# Side-chain replacements in a minibinder against a YceI family protein

The binder covers a largely hydrophobic surface on a YceI family protein from the Telluria group. A loop rich in methionine, valine and glycine lies beside a leucine-bearing segment, with polar helical residues along the edge. The starting minibinder has 77 residues, arranged as four helices and a short C-terminal tail.

Target sequence: MLQIDSARSLIAVTVRRGGVLARLGHDHVVAAHAISGTVWPARNRADLQFRLDELTVDKADLRKVAGLDTQPSADAIAGTRHNMLTKVLDAERFPIVSIHAERGADGQPLQVAITLHGVTRTLAIPVVLREENGVINVTGTVNLKQTDFGLTPFSVMGGAMAVQDQMALRFDISAH

Starting binder sequence: MTPEQRKVARFFLEVLRALRQGTFTPGLEARLRELFGPEGQKELMALIRLYQATRSEDVRRAIEAMFEQFLEEIDHV

This is the structural model for those sequences.
Amino acid sequence: MLQIDSARSLIAVTVRRGGVLARLGHDHVVAAHAISGTVWPARNRADLQFRLDELTVDKADLRKVAGLDTQPSADAIAGTRHNMLTKVLDAERFPIVSIHAERGADGQPLQVAITLHGVTRTLAIPVVLREENGVINVTGTVNLKQTDFGLTPFSVMGGAMAVQDQMALRFDISAH
Amino acid sequence: MTPEQRKVARFFLEVLRALRQGTFTPGLEARLRELFGPEGQKELMALIRLYQATRSEDVRRAIEAMFEQFLEEIDHV
């Protein structure tokens, strides 16, 4: 039985701007750093969770990794974070993201159940899995849609400025 | 805010003020077409005409709120 190493783990989500006035808006990176959970290697199972109110928005280093060439101001980040938590995610009512992963015998991909906004979606996610010296590391990417979880992407002026539905996830998860 | 964001924000503030005062926005249709294209111009002009014609205070308040939300959120989207 292994525990998630939050200091070495990251889930980063990139969302893109949309709409006819997209040029006035921002792309964003949202990241989970305080990820906790348990891995049972003998059972090929893992359970992970993180809180939505512990997500970061638009950290400069993560924006650079994602290839985003601008940096929103601190005030813009605070406003984006407020809208994300209160108007999109309803984080007061649904504060936790839960992830259950299962691995087949020699298997790729992982079977992953994600519960976000009280909605569970299960998908097959290809990963690079490394196991060395009692440490397990899993990396990969996956695209999700906000609407698949019952979320409505944020928009103003009838969608003239909006966040696109697609969430491009990148993850690097370690357990020891 | 970027210079372009400020320019658009000033325009929408001008429109909102004119709606509240019952006055004229110079070049309204052309400026809307430039920002939103022909379809967006048509849709936004319909909302503005509805604001001017309606007897419902609730409808006028709703249209004002749309412009107010845009002005508040332009840098947060």

All structures and binding outcomes described here come from computational prediction, and none is measured. Each variant is compared with the parent sequence, meaning the best design up to that point.

## Leucine in place of Gln5

Gln5, in the binder's first helix, rests against target Leu24 and hydrogen bonds to its backbone. With leucine here, the ranking is essentially unchanged, and the parent sequence stays. Leu5 keeps the nonpolar contact without the hydrogen bond. Elsewhere, binder Gln41 gains contacts while Ile74 and Val77 lose some, so the changes may offset each other.

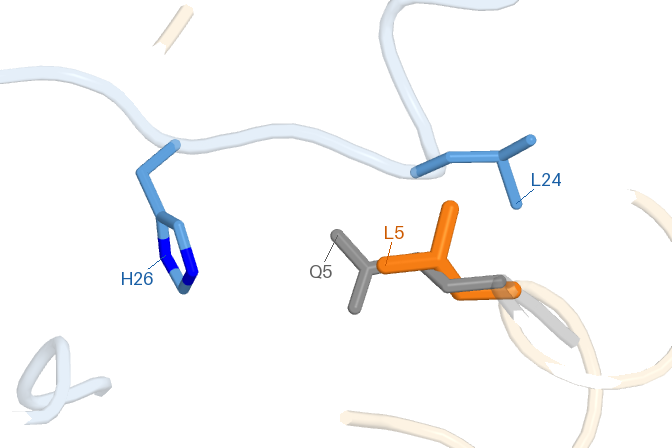
Leucine (orange) in place of Gln5 (gray), with target Leu24 and His26 (blue). Each close-up shows one of several predicted models, with close polar atoms joined by dashes; only those that persist from model to model count as bonds in the text.

## Histidine in place of Phe67 and alanine in place of Val77

Binder Phe67, in the fourth helix, contacts target Met157. The terminal Val77 sits among target Phe154, Val156, Met161 and Ala162 and shares a backbone hydrogen bond with His26. This variant ranks far worse and cannot be placed reliably on the target. Both replacements remove hydrophobic surface, a plausible cause, although their effects cannot be separated.

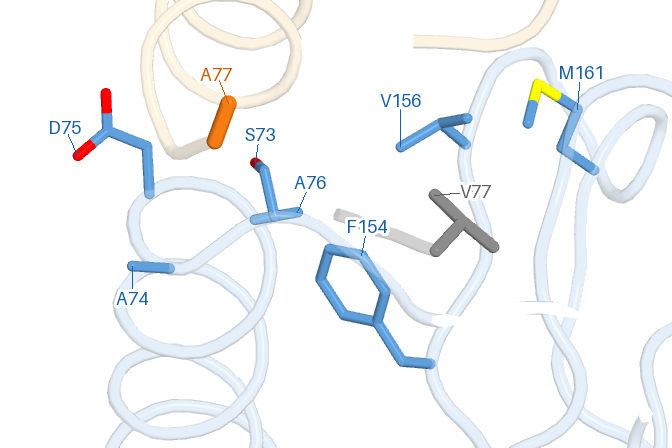
Alanine in place of Val77, overlaid on the parent pose near target Phe154, Val156 and Met161.

## Aspartate in place of Glu4 and arginine in place of Glu73

Both binder glutamates form salt bridges, Glu4 with target Arg23 and Glu73 with target Lys87. Glu73 also hydrogen bonds to target Asn83. Predicted binding is much weaker, and no dependable arrangement emerges. Arginine would bring a positive charge toward Lys87, and the shorter aspartate may struggle to reach Arg23; either could contribute.

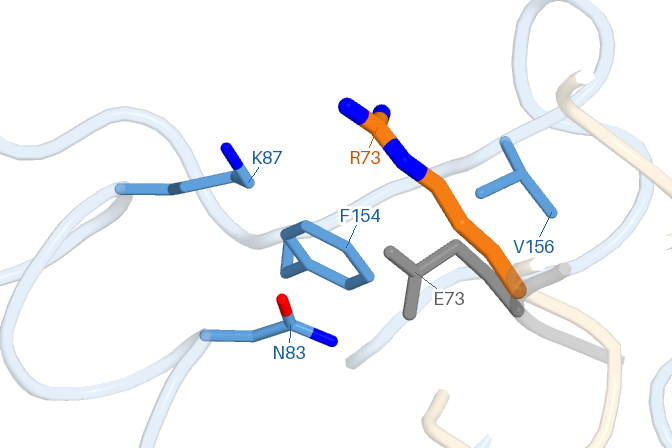
Arginine in place of Glu73, with target Asn83, Lys87, Phe154 and Val156.

## Aspartate in place of Glu4 and tryptophan in place of Gln5

These first-helix neighbors both touch target Leu24, and Glu4 pairs with target Arg23. The two replacements are expected to hurt badly, leaving the binder's position uncertain. Since leucine is tolerated at position 5, losing the glutamine hydrogen bond is probably not the whole explanation. The bulky indole or the shortened acid could be responsible.

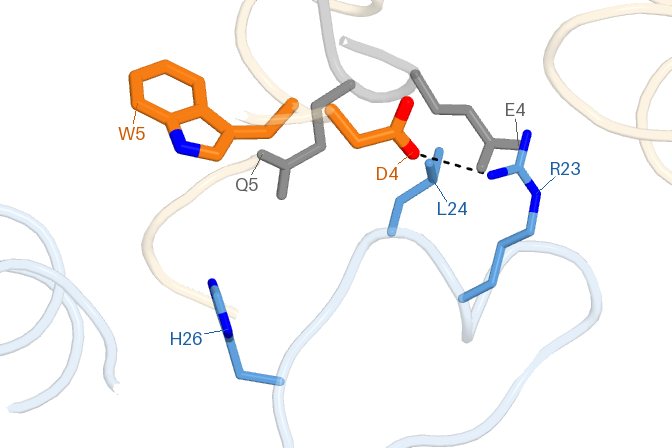
Aspartate in place of Glu4 and tryptophan in place of Gln5, with target Arg23, Leu24 and His26.

## Alanine in place of Gly40

Gly40 lies in the loop before the binder's third helix and makes no consistent target contact. The alanine variant ranks better and becomes the parent sequence. Its methyl group meets target Val20, while binder Gln41 now touches target Ala160 and hydrogen bonds to the Met157 backbone. Binder Ile74 loses contact with target Met161. Alanine probably fills a small hydrophobic gap, and it may also steady the loop by restricting backbone motion.

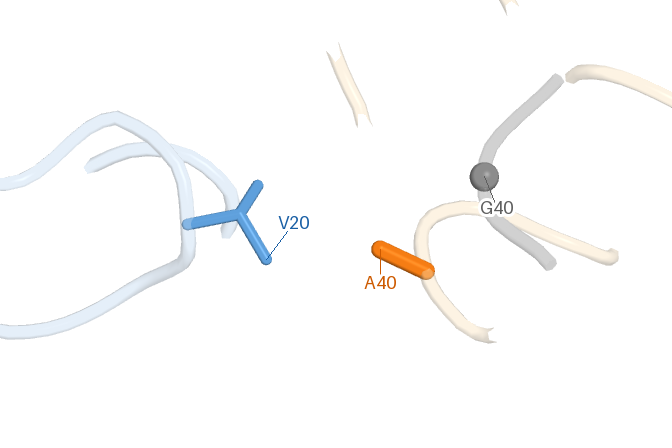
Alanine in place of Gly40, with target Val20.

## Arginine in place of Asp75

In the binder's tail, Asp75 hydrogen bonds to target His26. Arginine ranks far worse, with no trustworthy placement of the binder. A long, positive side chain may disturb a tail conformation that suits a short acid, but there are no reliable contacts to confirm this.

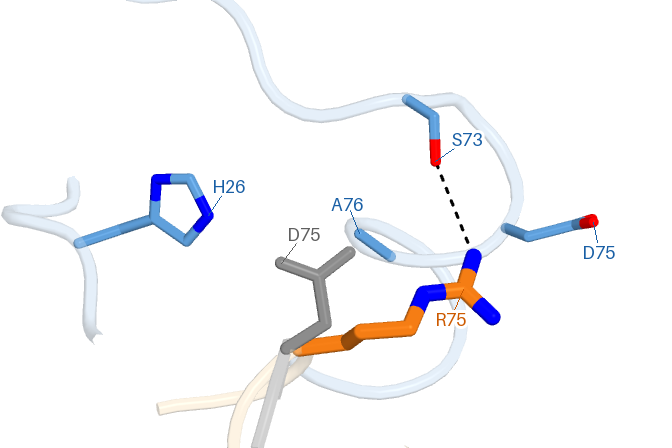
Arginine in place of binder Asp75, with the target's His26, Ser73, Asp75 and Ala76.

## Aspartate in place of His76

Binder His76 lies against target Ala76 and Gly79, and its backbone hydrogen bonds to target Thr80. The variant is predicted to bind much more weakly, and its docking is unresolved. Alanine and glycine leave a fairly flat patch on the target helix, which a ring probably covers better than a small, strongly hydrated carboxylate.

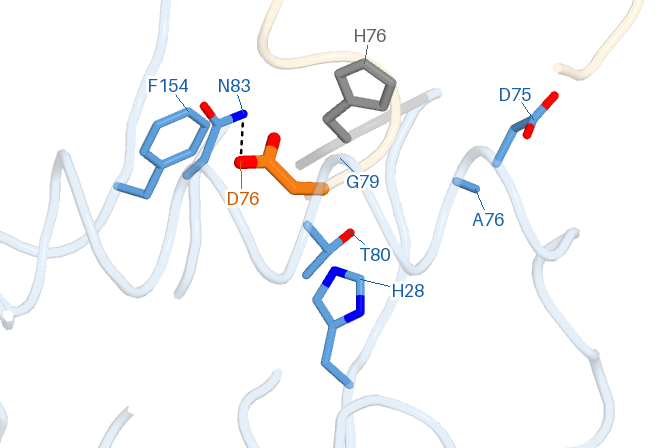
Aspartate in place of His76, with target residues including Ala76, Gly79 and Thr80.

## Aspartate in place of Leu35 and leucine in place of Val77

Leu35, in the binder's second helix, touches target Leu21, while Val77 occupies the hydrophobic site around target Phe154 and Met161. Together the replacements rank far worse and yield no well-defined complex. Burying a charge beside Leu21 would be costly, and leucine's different branching might fit the terminal site poorly. Neither effect is isolated.

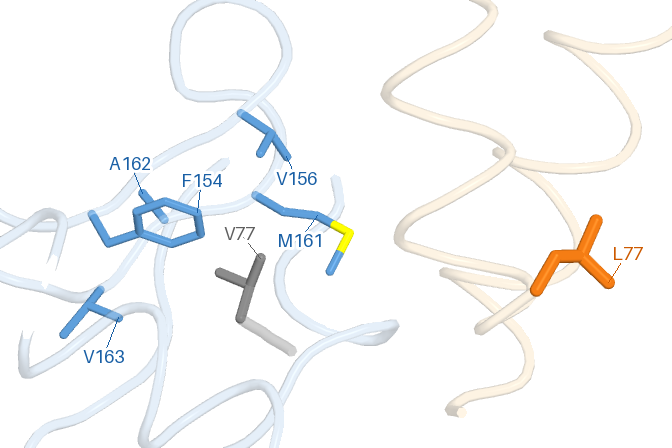
Leucine in place of Val77, overlaid on the parent pose near target Phe154, Val156 and Met161.

## Tyrosine in place of His76 and phenylalanine in place of Val77

The binder's last two residues face different patches: His76 covers target Ala76 and Gly79, and Val77 contacts the methionine-rich loop. This variant is predicted to bind more tightly, and both replacements join Ala40 in the parent sequence.

Tyr76 preserves the histidine's contacts. Phe77 keeps those of valine, including the backbone bond to target His26, and extends to target Ser155 and Val163. Binder Phe12 also picks up target Leu21. Fuller occupation of the terminal site is a reasonable explanation, although tyrosine may share the credit.

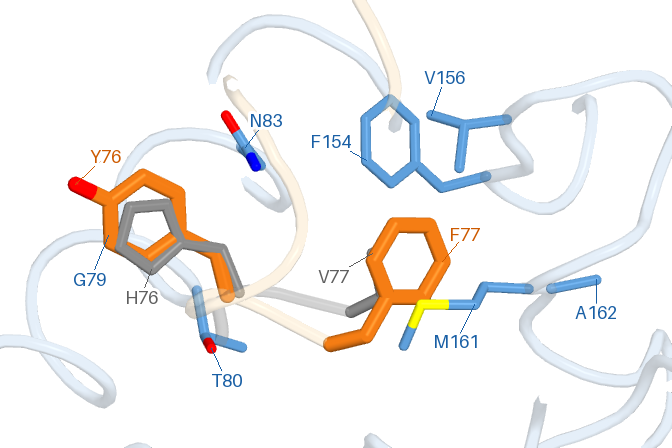
Tyrosine in place of His76 and phenylalanine in place of Val77, with target residues including Gly79, Thr80, Phe154 and Met161.

## Glutamine in place of Glu43 and asparagine in place of Glu73

Binder Glu43, in the third helix, has no regular partner. Glu73 bonds to target Asn83 and Lys87 and leans on Phe154 and Val156. The pair ranks far worse. Asn73 hydrogen bonds to both polar partners but gives up the salt bridge and the Val156 contact. Gln43 only grazes target Gly158, and binder Gln41 loses target Ala160. The lost charge and reach at position 73 seem the likelier cause, though both positions change.

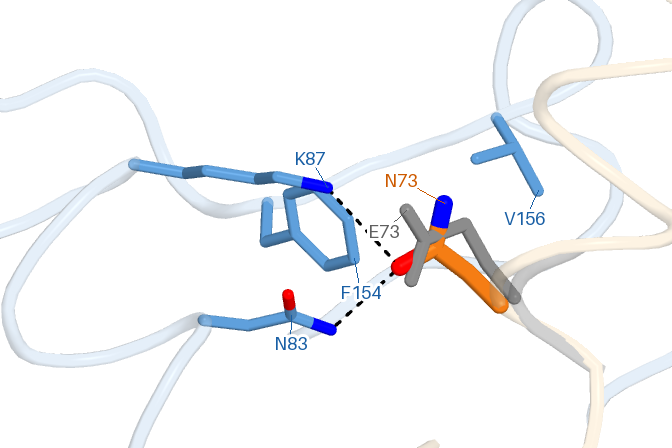
Asparagine in place of Glu73, with target Asn83, Lys87, Phe154 and Val156.

## Tryptophan in place of Phe77

Binder Phe77 contacts target Phe154 through Val156 and Met161 through Val163. Enlarging the ring is expected to hurt severely. Trp77 loses target Ser155, Val156 and Val163, meets Ala22 and Gly25, and moves its backbone hydrogen bond from target His26 to His28. Binder Tyr76 gains a hydrogen bond to target Asp75, but the binder's own Asp75 also approaches that like charge. The indole appears too large for the original seat, forcing the tail to rearrange.

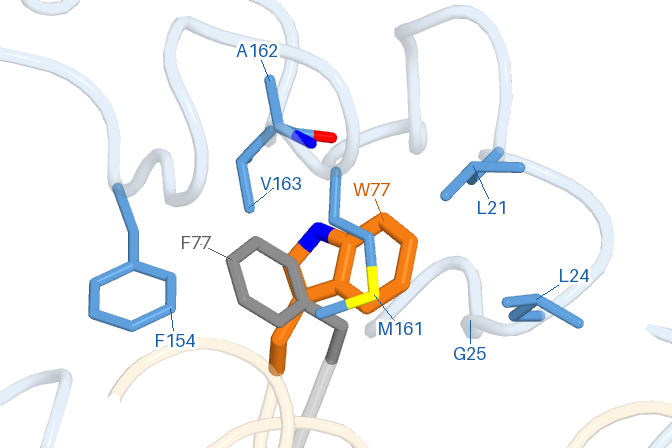
Tryptophan in place of Phe77, with target residues including Gly25, Phe154, Met161 and Ala162.

## Glutamine in place of Glu43

This replacement removes the charge from binder Glu43, which has no lasting contact with the target. The variant ranks about level with the parent sequence and is not carried forward. Gln43 likewise finds no steady partner. This points toward Asn73 as the main liability in the earlier pair, without excluding a combined effect.

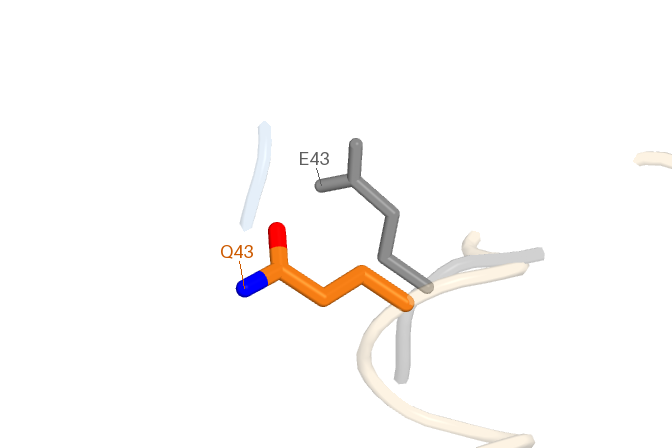
Glutamine in place of Glu43, with no target residue near enough to show.

## Valine in place of Leu35 and arginine in place of Met66

Binder Leu35 contacts target Leu21, and Met66, in the fourth helix, helps surround target Met157. Much weaker binding is predicted, with no reliable orientation. Valine has less reach than leucine and suits helices less well, while arginine brings charge into a nonpolar cluster. Either could undermine the interface.

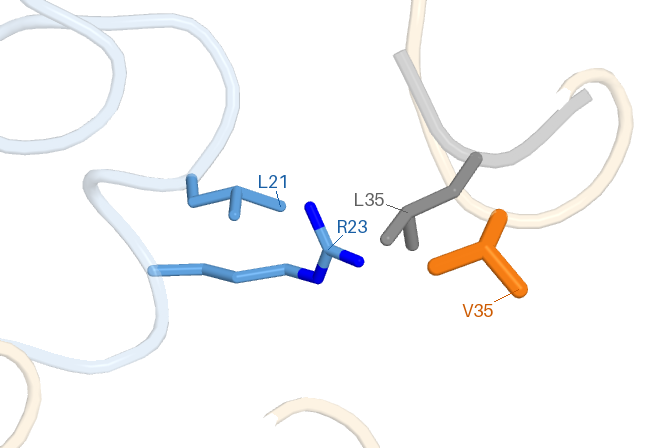
Valine in place of Leu35, overlaid on the parent pose near target Leu21 and Arg23.

## Isoleucine in place of Asp75

In the current parent sequence, binder Asp75 only brushes target Ala76. Isoleucine ranks far worse. It makes the same marginal contact, but the binder shifts: Ile74 meets target Leu24, Met157 and Met161, while binder Glu4 and Gln5 lose their packing against Leu24 and Phe12 leaves target Leu21. With arginine also unfavorable here, aspartate may matter mainly by setting the tail's geometry.

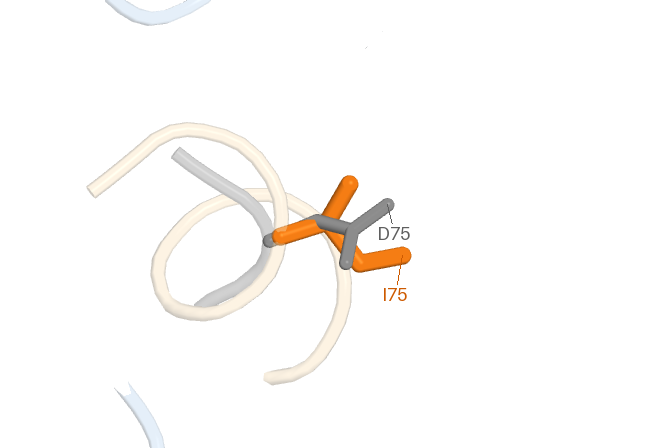
Isoleucine in place of binder Asp75, with no target residue within drawing range.

## Proline in place of Glu39

Binder Glu39 precedes Ala40 in the loop and does not consistently touch the target. The variant ranks worse. Pro39 makes no steady contact either, so the interface offers no explanation. Proline's constrained backbone may suit this loop poorly.

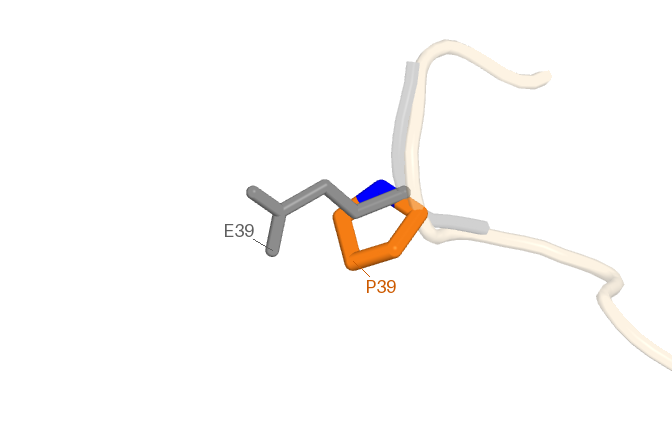
Proline in place of Glu39, with no target residue close enough to appear.

## Lysine in place of Arg6 and proline in place of Glu39

Neither Arg6, in the binder's first helix, nor Glu39 has a stable partner on the target. Predicted binding is weaker, as with proline alone. Both new residues also lack steady contacts, and the charge-preserving lysine appears to make little difference.

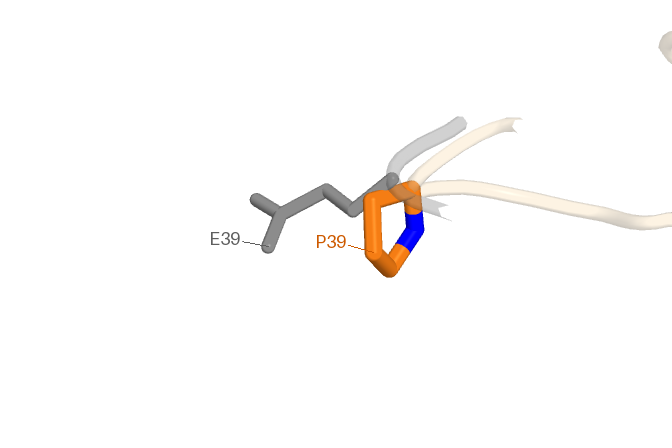
Proline in place of Glu39 in this double variant, with no target residue nearby to draw.

## Proline in place of Glu39 and glutamine in place of Glu43

These replacements remove two nearby acids from the binder, neither in regular contact with the target. The combination ranks far worse. The new residues form no lasting contacts, but binder Ala40 loses target Val20, and binder Phe12 loses target Leu21. Glutamine, neutral alone, may compound a loop distortion caused by proline.

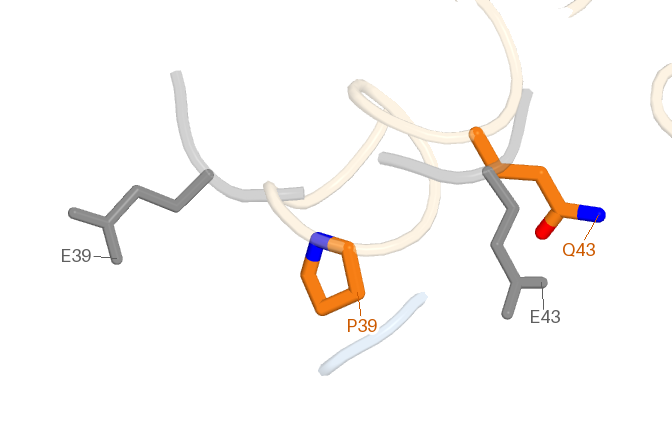
Proline in place of Glu39 and glutamine in place of Glu43, with the parent binder overlaid on the variant's pose.

## The resulting design and what the target favors

The best design overall carries alanine in place of Gly40, tyrosine in place of His76 and phenylalanine in place of Val77. It ranks far better than the starting binder, and its interface is predicted with confidence.

Final binder sequence: MTPEQRKVARFFLEVLRALRQGTFTPGLEARLRELFGPEAQKELMALIRLYQATRSEDVRRAIEAMFEQFLEEIDYF

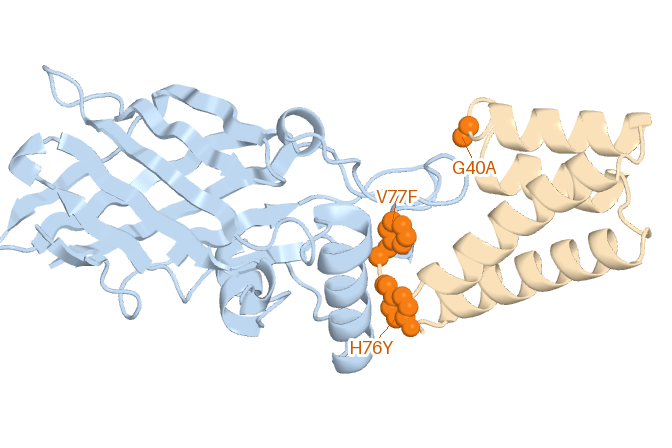
The whole final complex, with the target pale blue, the binder pale orange and side chains that differ from the start as orange spheres.

The predictions favor a hydrophobic center, where binder Phe12, Phe36, Leu44, Met66, Phe67 and Phe70 surround target Met157. Beside it, binder Val8, Leu35 and the small Ala40 cover target Leu24, Leu21 and Val20, respectively. At the edges, the favored design keeps glutamates at binder positions 4 and 73, long enough to pair with target Arg23 and Lys87. Its tail has aspartate at 75, an aromatic ring at 76 against the target helix, and phenylalanine at 77, which fills the hydrophobic site while preserving the backbone bond to target His26.

The predictions disfavor tryptophan at binder position 77, aspartate at 76, arginine or isoleucine at 75, and proline at 39. Shortening the salt-bridging glutamates, reversing the charge at 73 and adding polar groups to the hydrophobic contacts also look unfavorable, though that evidence comes only from paired replacements. Leucine at 5 and glutamine at 43 are tolerated singly but bring no predicted gain.